The binder, a nanobody, covered a largely helical surface of a bacterial ABM domain-containing protein, where acidic residues lay beside a nonpolar patch that extended onto neighbouring strands. Computation, not experiment, supplied the structures and decided whether each change strengthened binding, weakened it or left it alone.

Target sequence: MLIIEGWLHFAPGEIDKFAEAARIMVEATHQEEGCLHYSFARDMANPDILRIAERWTDDAALDAHLTSPHMAAFGAGLAQVERIGADIRLYNGDEVRRIM

Starting nanobody: QVQLVESGGGLVQAGGSLRLSCAASGRTFSEYIMAWFRQAPGKEREFVAAVKPNGRTNYADSVKGRFTISRDNAKNTVFLQMNSLKPEDTAVYYCAAAEDFYLFWLGPPEGYWGQGTQVTVSS

A model of the two together, with the target as the first chain:
């Protein structure tokens, strides 16, 4: 299982300009084969940070996501807003157990 | 840093074929994901094909079965064989390199992209 987590840090006030593009991306991604989880969330401690959490069945599913038309549209939307930082990490691992 | 130079574009009739080449220089070619993107006038740049260091390939749905990406690590070259060309394949084709797929969308453009080669498919 592939796990992606991290954040995008936008310049002050820029994150709201991106909210619709982010919502569309999440909705389209949920339709993809091999998408186990896909979420964008605003950070409670810093309103200019968008938190990212994803789970994918395998490399093929993730590659299809990253080469999709909705990824291209998302990238174009992201280019329209000022980003000042990012940290995105990919892990390979398995769920030990579901707690809740 | 890698430098990329595309060649092989041109004018071709619908149903025809072209072979694009991209010569890479600089850092070790074999460590990068090599990819082709294209951009038609008035449209956003879109993914066409990629080949990973491990040889695994990905294609956009619009080109599957018609286009084949390959790489020659000894010559630091990536190729795009384009068959059964359609007028909608008309675009500037860009060679690109990245250590991770995310960097095609999130990383800086300079140093990862060639200058492009025009492909025109007449009806």

Residues are numbered sequentially along each chain, without an antibody scheme. At the start, the binder's CDR3 laid F101, Y102 and W105 around target L66, while the backbone of binder L106 hydrogen-bonded to target R83. From CDR2, K52 and R56 formed salt bridges with target D63. Framework residues E44 and F47 rested against target A76 and T67, respectively.

The variant F101→L + Y102→V ranked about the same as the starting design, which remained the running best. Leucine touched target D63, L66 and T67 just as phenylalanine had. Valine kept the tyrosine's contact with target L66 but lost I4 and the hydrogen bond to E54, while binder L106 picked up target L78. The tie could have meant that neither change mattered, or that their effects cancelled.

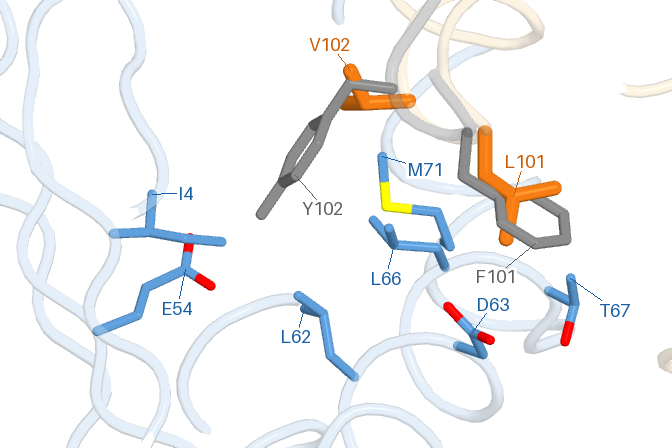
F101→L + Y102→V near target I4, E54, D63, L66 and T67, with old side chains in gray, new ones in orange and target residues in blue. Dashes in these pictures mark polar contacts in a single prediction; the text follows the consensus of the predictions, so the two can differ.

Y102→D was predicted to diminish binding severely. Tyrosine had lain against target I4 and L66 and hydrogen-bonded to E54, whereas the aspartate variant could not be placed reliably. A short, negative side chain was probably ill suited to a site with both nonpolar walls and an acid of its own.

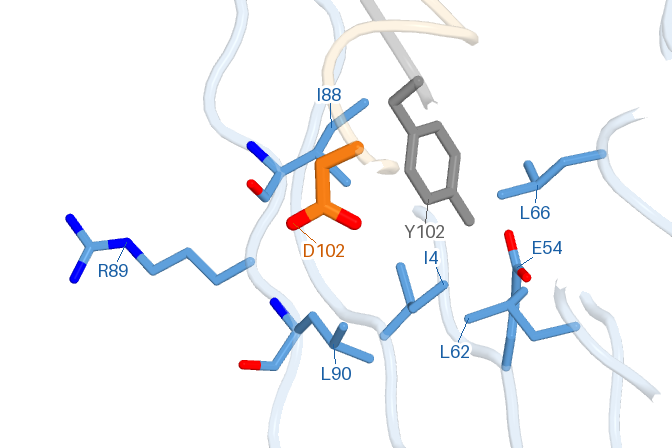
Y102→D beside target I4, E54, L62 and L66.

With L106→R, the nanobody ranked far worse. Leucine's hydrogen bond to target R83 had used the backbone, which arginine could in principle also supply, yet no dependable complex emerged. The likely difficulty was a positive charge brought close to R83 and its nonpolar neighbours.

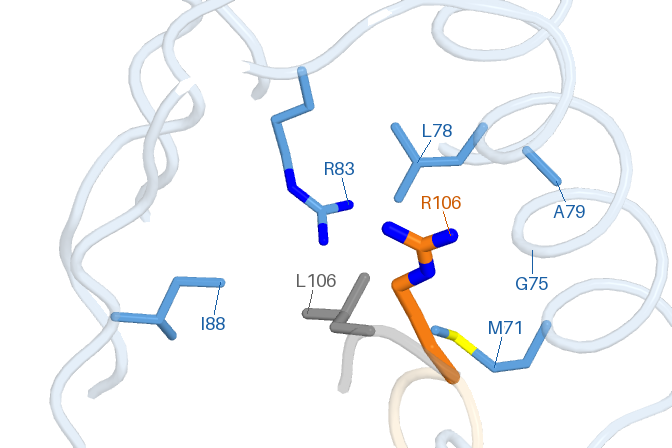
L106→R laid onto the earlier design's pose, near target L78, R83 and I88.

F101→L alone gave a better predicted binder and became the running best. Leucine preserved the contacts with target D63, L66 and T67, and binder E110 gained a salt bridge to target R83. The smaller side chain may have let CDR3 settle more comfortably against the helix. In hindsight, valine at binder position 102 had apparently offset this benefit.

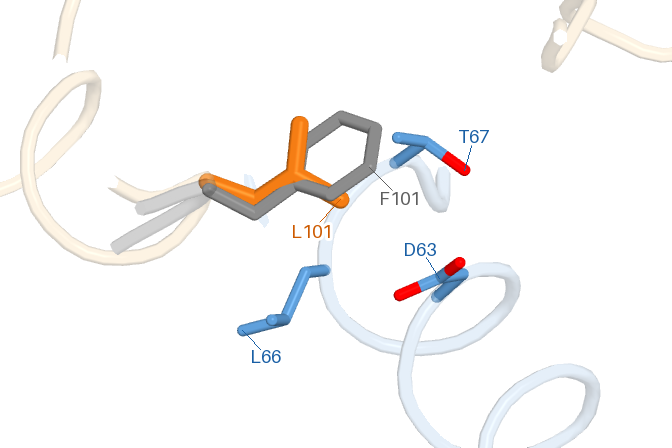
F101→L against target D63, L66 and T67.

The predicted effect of L101→V + E110→T was strongly negative. Valine touched only target L66, giving up D63 and T67, and threonine offered no lasting contact in place of the salt bridge to R83. Binder L106 did gain target I88. Both the shorter reach and the missing charge could have contributed, and this variant did not separate them.

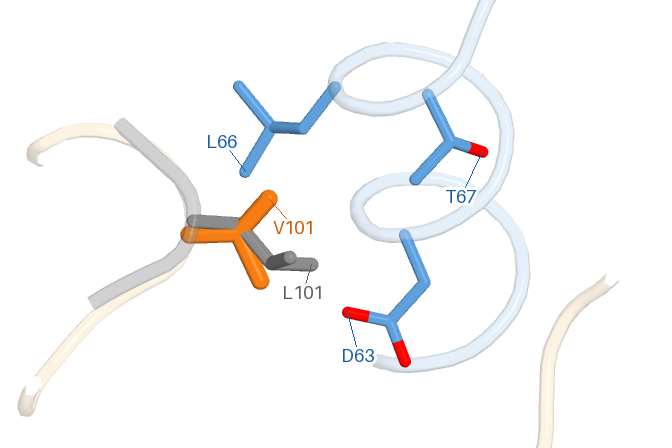
L101→V with target D63, L66 and T67.

L101→S ranked worse than the running best. Serine likewise retained target L66 without reaching D63 or T67. Binder Y102 added a contact with target L62, but the bridge from binder E110 to target R83 disappeared. A small polar group presumably covered this helix face less well than leucine.

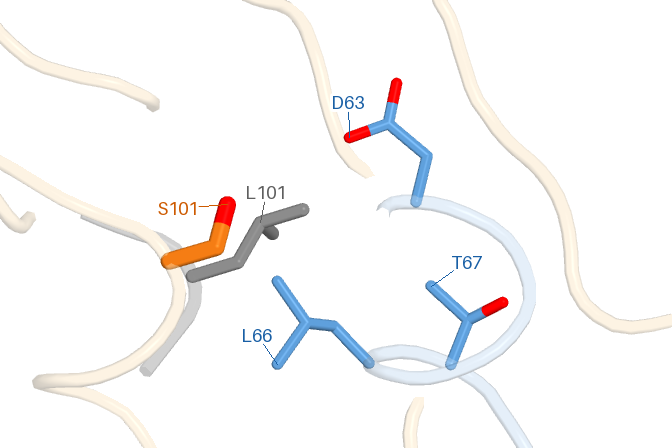
L101→S alongside target D63, L66 and T67.

W105→Y was predicted to bind more weakly. Like tryptophan, tyrosine hydrogen-bonded to the backbone of target L66 and leaned on M71 and A72, and it even added G75. The contacts therefore did not explain the loss, although the broader indole may simply have fitted better.

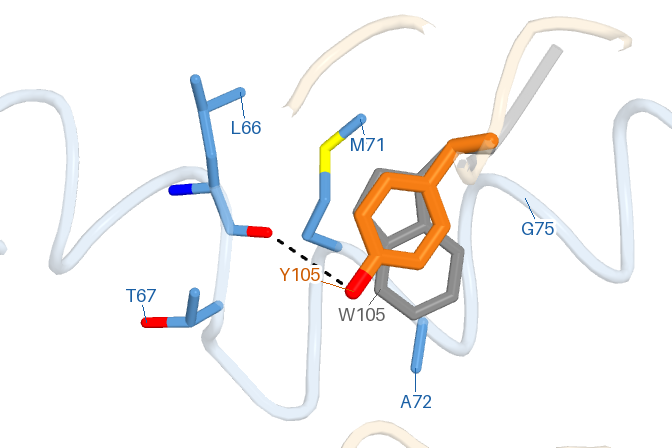
W105→Y among target L66, M71, A72 and G75.

L101→K produced a much poorer predicted binder. Leucine's fit against target D63, L66 and T67 gave way to an uncertain binding mode. Lysine might have paired with D63, but the cost of holding a charge against L66 plausibly outweighed any such attraction.

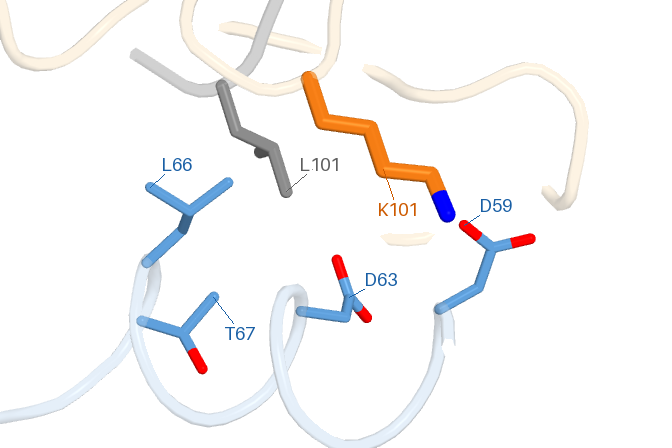
L101→K near target D59, D63, L66 and T67.

For Y102→N, the predicted effect was negative. Asparagine stayed on target L66 but lost I4 and the hydrogen bond to E54, and binder E110 parted from target R83. The ability to form hydrogen bonds seemed of little use without the length to reach a partner.

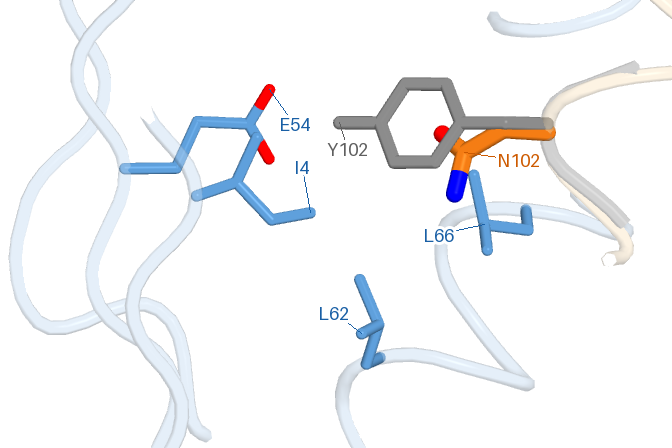
Y102→N with target I4, E54, L62 and L66.

In CDR2, K52→G was predicted to diminish binding. Removing the side chain erased its salt bridge with target D63, and binder E110 again lost target R83. Either loss might have mattered, as might the flexibility that glycine gives a loop.

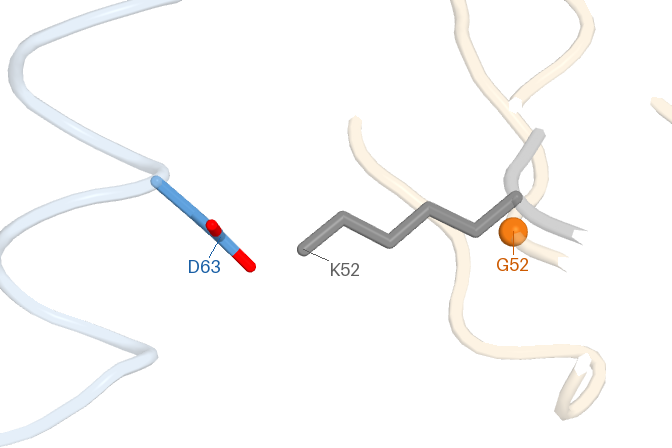
K52→G opposite target D63.

R56→L + L101→F ranked worse. Arginine had touched target D59 and A60 and paired with D63, while leucine in its place made no persistent contact. The restored phenylalanine met target L66 and T67 but not D63. Binder Y102 and L106 gained target L62 and L78, respectively, and binder E110 lost its salt bridge. Since phenylalanine had already ranked below leucine at 101, the decline could not be assigned to position 56 alone.

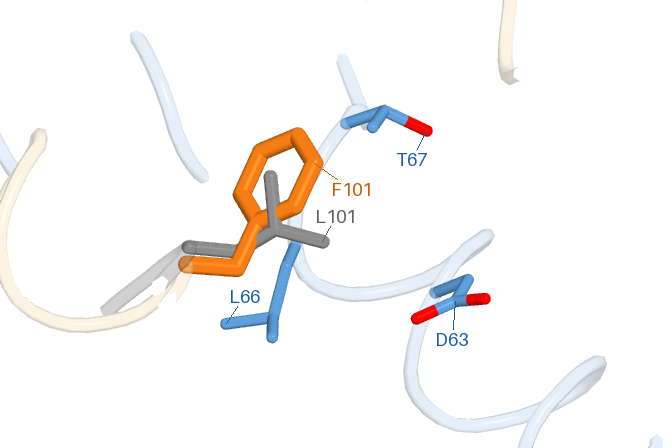
L101→F beside target D63, L66 and T67.

K52→H + L106→Y was predicted to boost binding, and both changes entered the running best. Tyrosine kept the backbone hydrogen bond to target R83 and settled its ring among L8, F74, L78 and I88, a hydrophobic cluster well suited to an aromatic group. Histidine gave up the salt bridge to target D63, but binder N58 now hydrogen-bonded to that acid. Binder E44 also gained target A72, and binder Y102 gained target L62, while binder R56, L101 and E110 let go of target D59, T67 and R83, respectively. The new aromatic packing was the most plausible source of the gain, though neither change was tested alone.

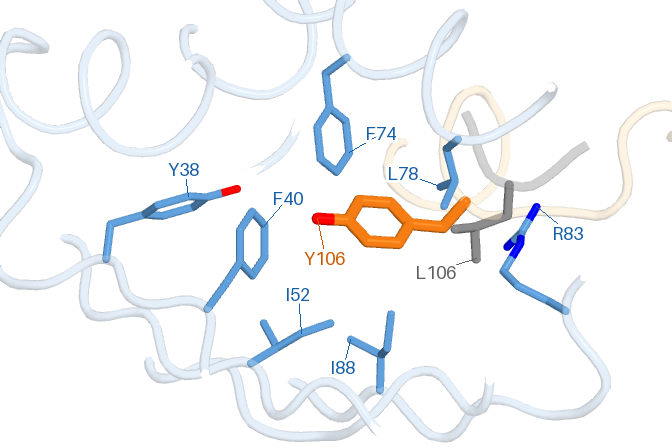
L106→Y among target F40, F74, L78, R83 and I88.

The variant Y32→L + Y102→R was predicted to bind more tightly and took over as the running best. Binder position 32, in CDR1, had no stable contact with the target before or after. Arginine at 102 kept target I4 and L66, traded L62 for I88, and replaced the hydrogen bond to E54 with a salt bridge. Elsewhere, binder R56 gained a salt bridge to target D59, and binder E44 left target A72. Arginine's long stem and positive tip appeared to match a nonpolar approach ending in an acid, although an indirect contribution from position 32 remained possible.

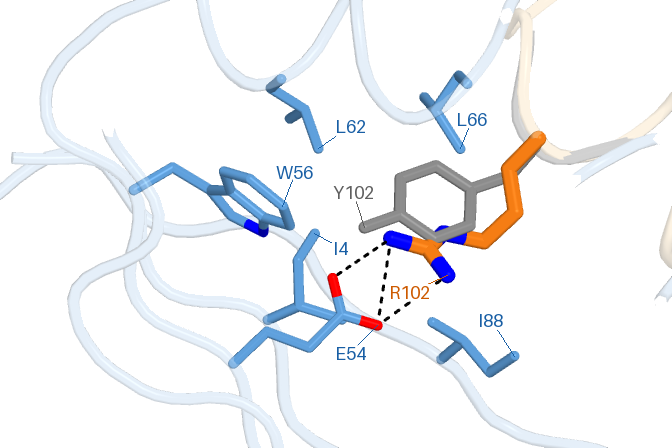
Y102→R with target I4, E54, L62, L66 and I88.

Y106→K had a strongly negative predicted effect. The ring that had nestled against target L8, F74, L78 and I88 was gone, and no convincing bound arrangement was found. As with arginine at this position, a cation probably sat badly among hydrophobic residues and near target R83.

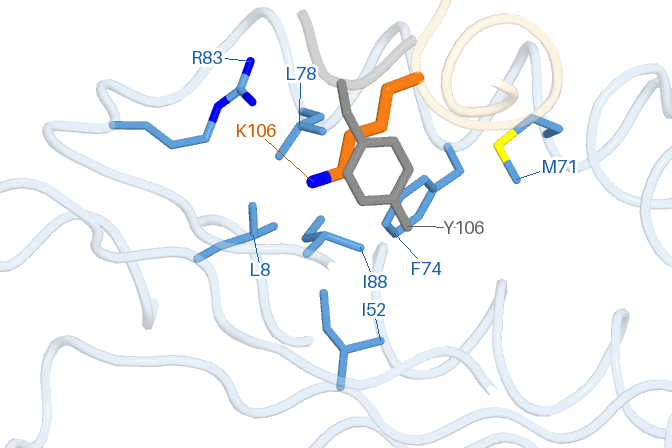
Y106→K superimposed on the earlier design's pose, with target L8, F74, L78, R83 and I88.

N54→D + N58→A ranked far worse. Neither residue at binder position 54 engaged the target consistently. Alanine at 58 lost both the hydrogen bond and the packing with target D63, and only grazed T67. That was the visible loss, but an added negative charge in a loop facing acidic residues may also have hurt.

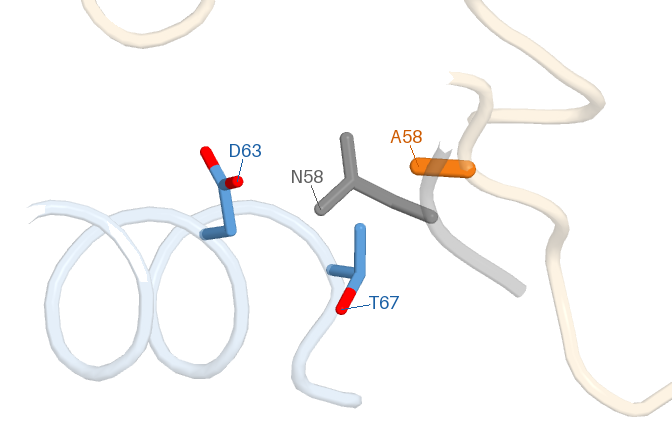
N58→A near target D63 and T67.

N58→D + Y106→E was predicted to bind far more weakly. The modelled complex was too uncertain to read new contacts from. Aspartate put an acid where asparagine had bonded to target D63, and glutamate put a charge where tyrosine had met the hydrophobic cluster. Either could have been enough.

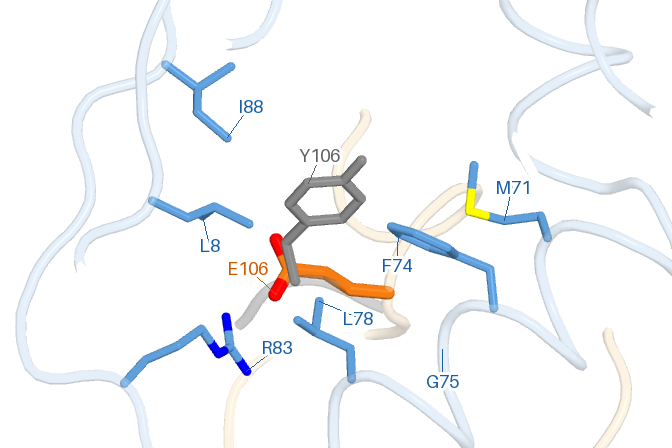
Y106→E overlaid on the earlier design's pose, with target L8, F74, L78, R83 and I88.

R56→S + D100→F made a much poorer predicted binder. Arginine had formed salt bridges with target D59 and D63, whereas binder D100 had merely brushed target L66. With no trustworthy placement for the variant, the removal of arginine's charge could not be distinguished from a bulky ring disturbing CDR3.

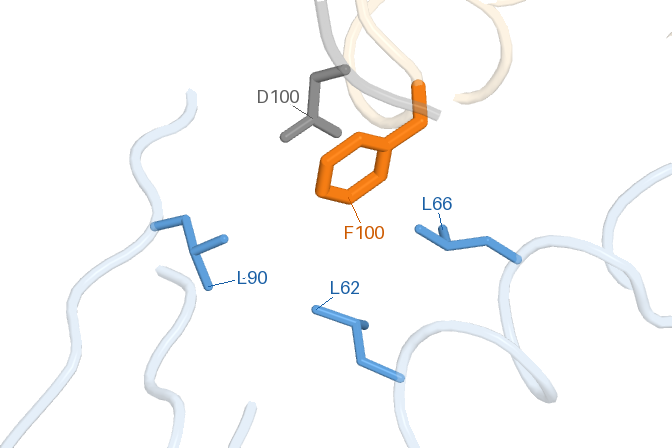
D100→F near target L62, L66 and L90.

The best design overall carried Y32→L + K52→H + F101→L + Y102→R + L106→Y, and it ranked far better than the start, with a confidently predicted interface.

Final nanobody: QVQLVESGGGLVQAGGSLRLSCAASGRTFSELIMAWFRQAPGKEREFVAAVHPNGRTNYADSVKGRFTISRDNAKNTVFLQMNSLKPEDTAVYYCAAAEDLRLFWYGPPEGYWGQGTQVTVSS

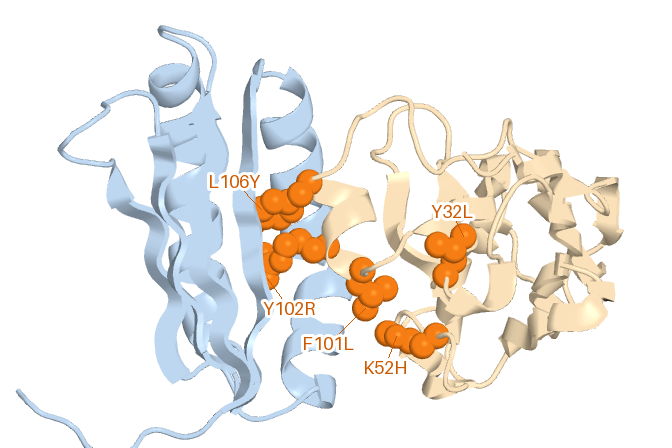
The whole final complex, with the target pale blue, the binder pale orange and side chains that differ from the start as orange spheres.

Against this target, the predictions favored a CDR3 that covered the nonpolar surface and placed charge where it had a partner. At binder position 101, leucine on target D63, L66 and T67 did better than aromatic, smaller or charged alternatives. Position 102 appeared to need the length to span target I4 and L66 and bond to E54, as arginine did in the best design. Tryptophan was preferred to tyrosine at 105, against target M71 and A72, and the best design's aromatic ring at 106 engaged target L8, F74, L78 and I88.

In CDR2, the predictions favored keeping a cation at 56 and a hydrogen-bond donor at 58, facing the acidic patch of target D59 and D63, although that evidence came from paired changes. They argued against charged side chains at binder positions 101 and 106, short or acidic ones at 102, glycine at 52 and, more tentatively, new acids in CDR2.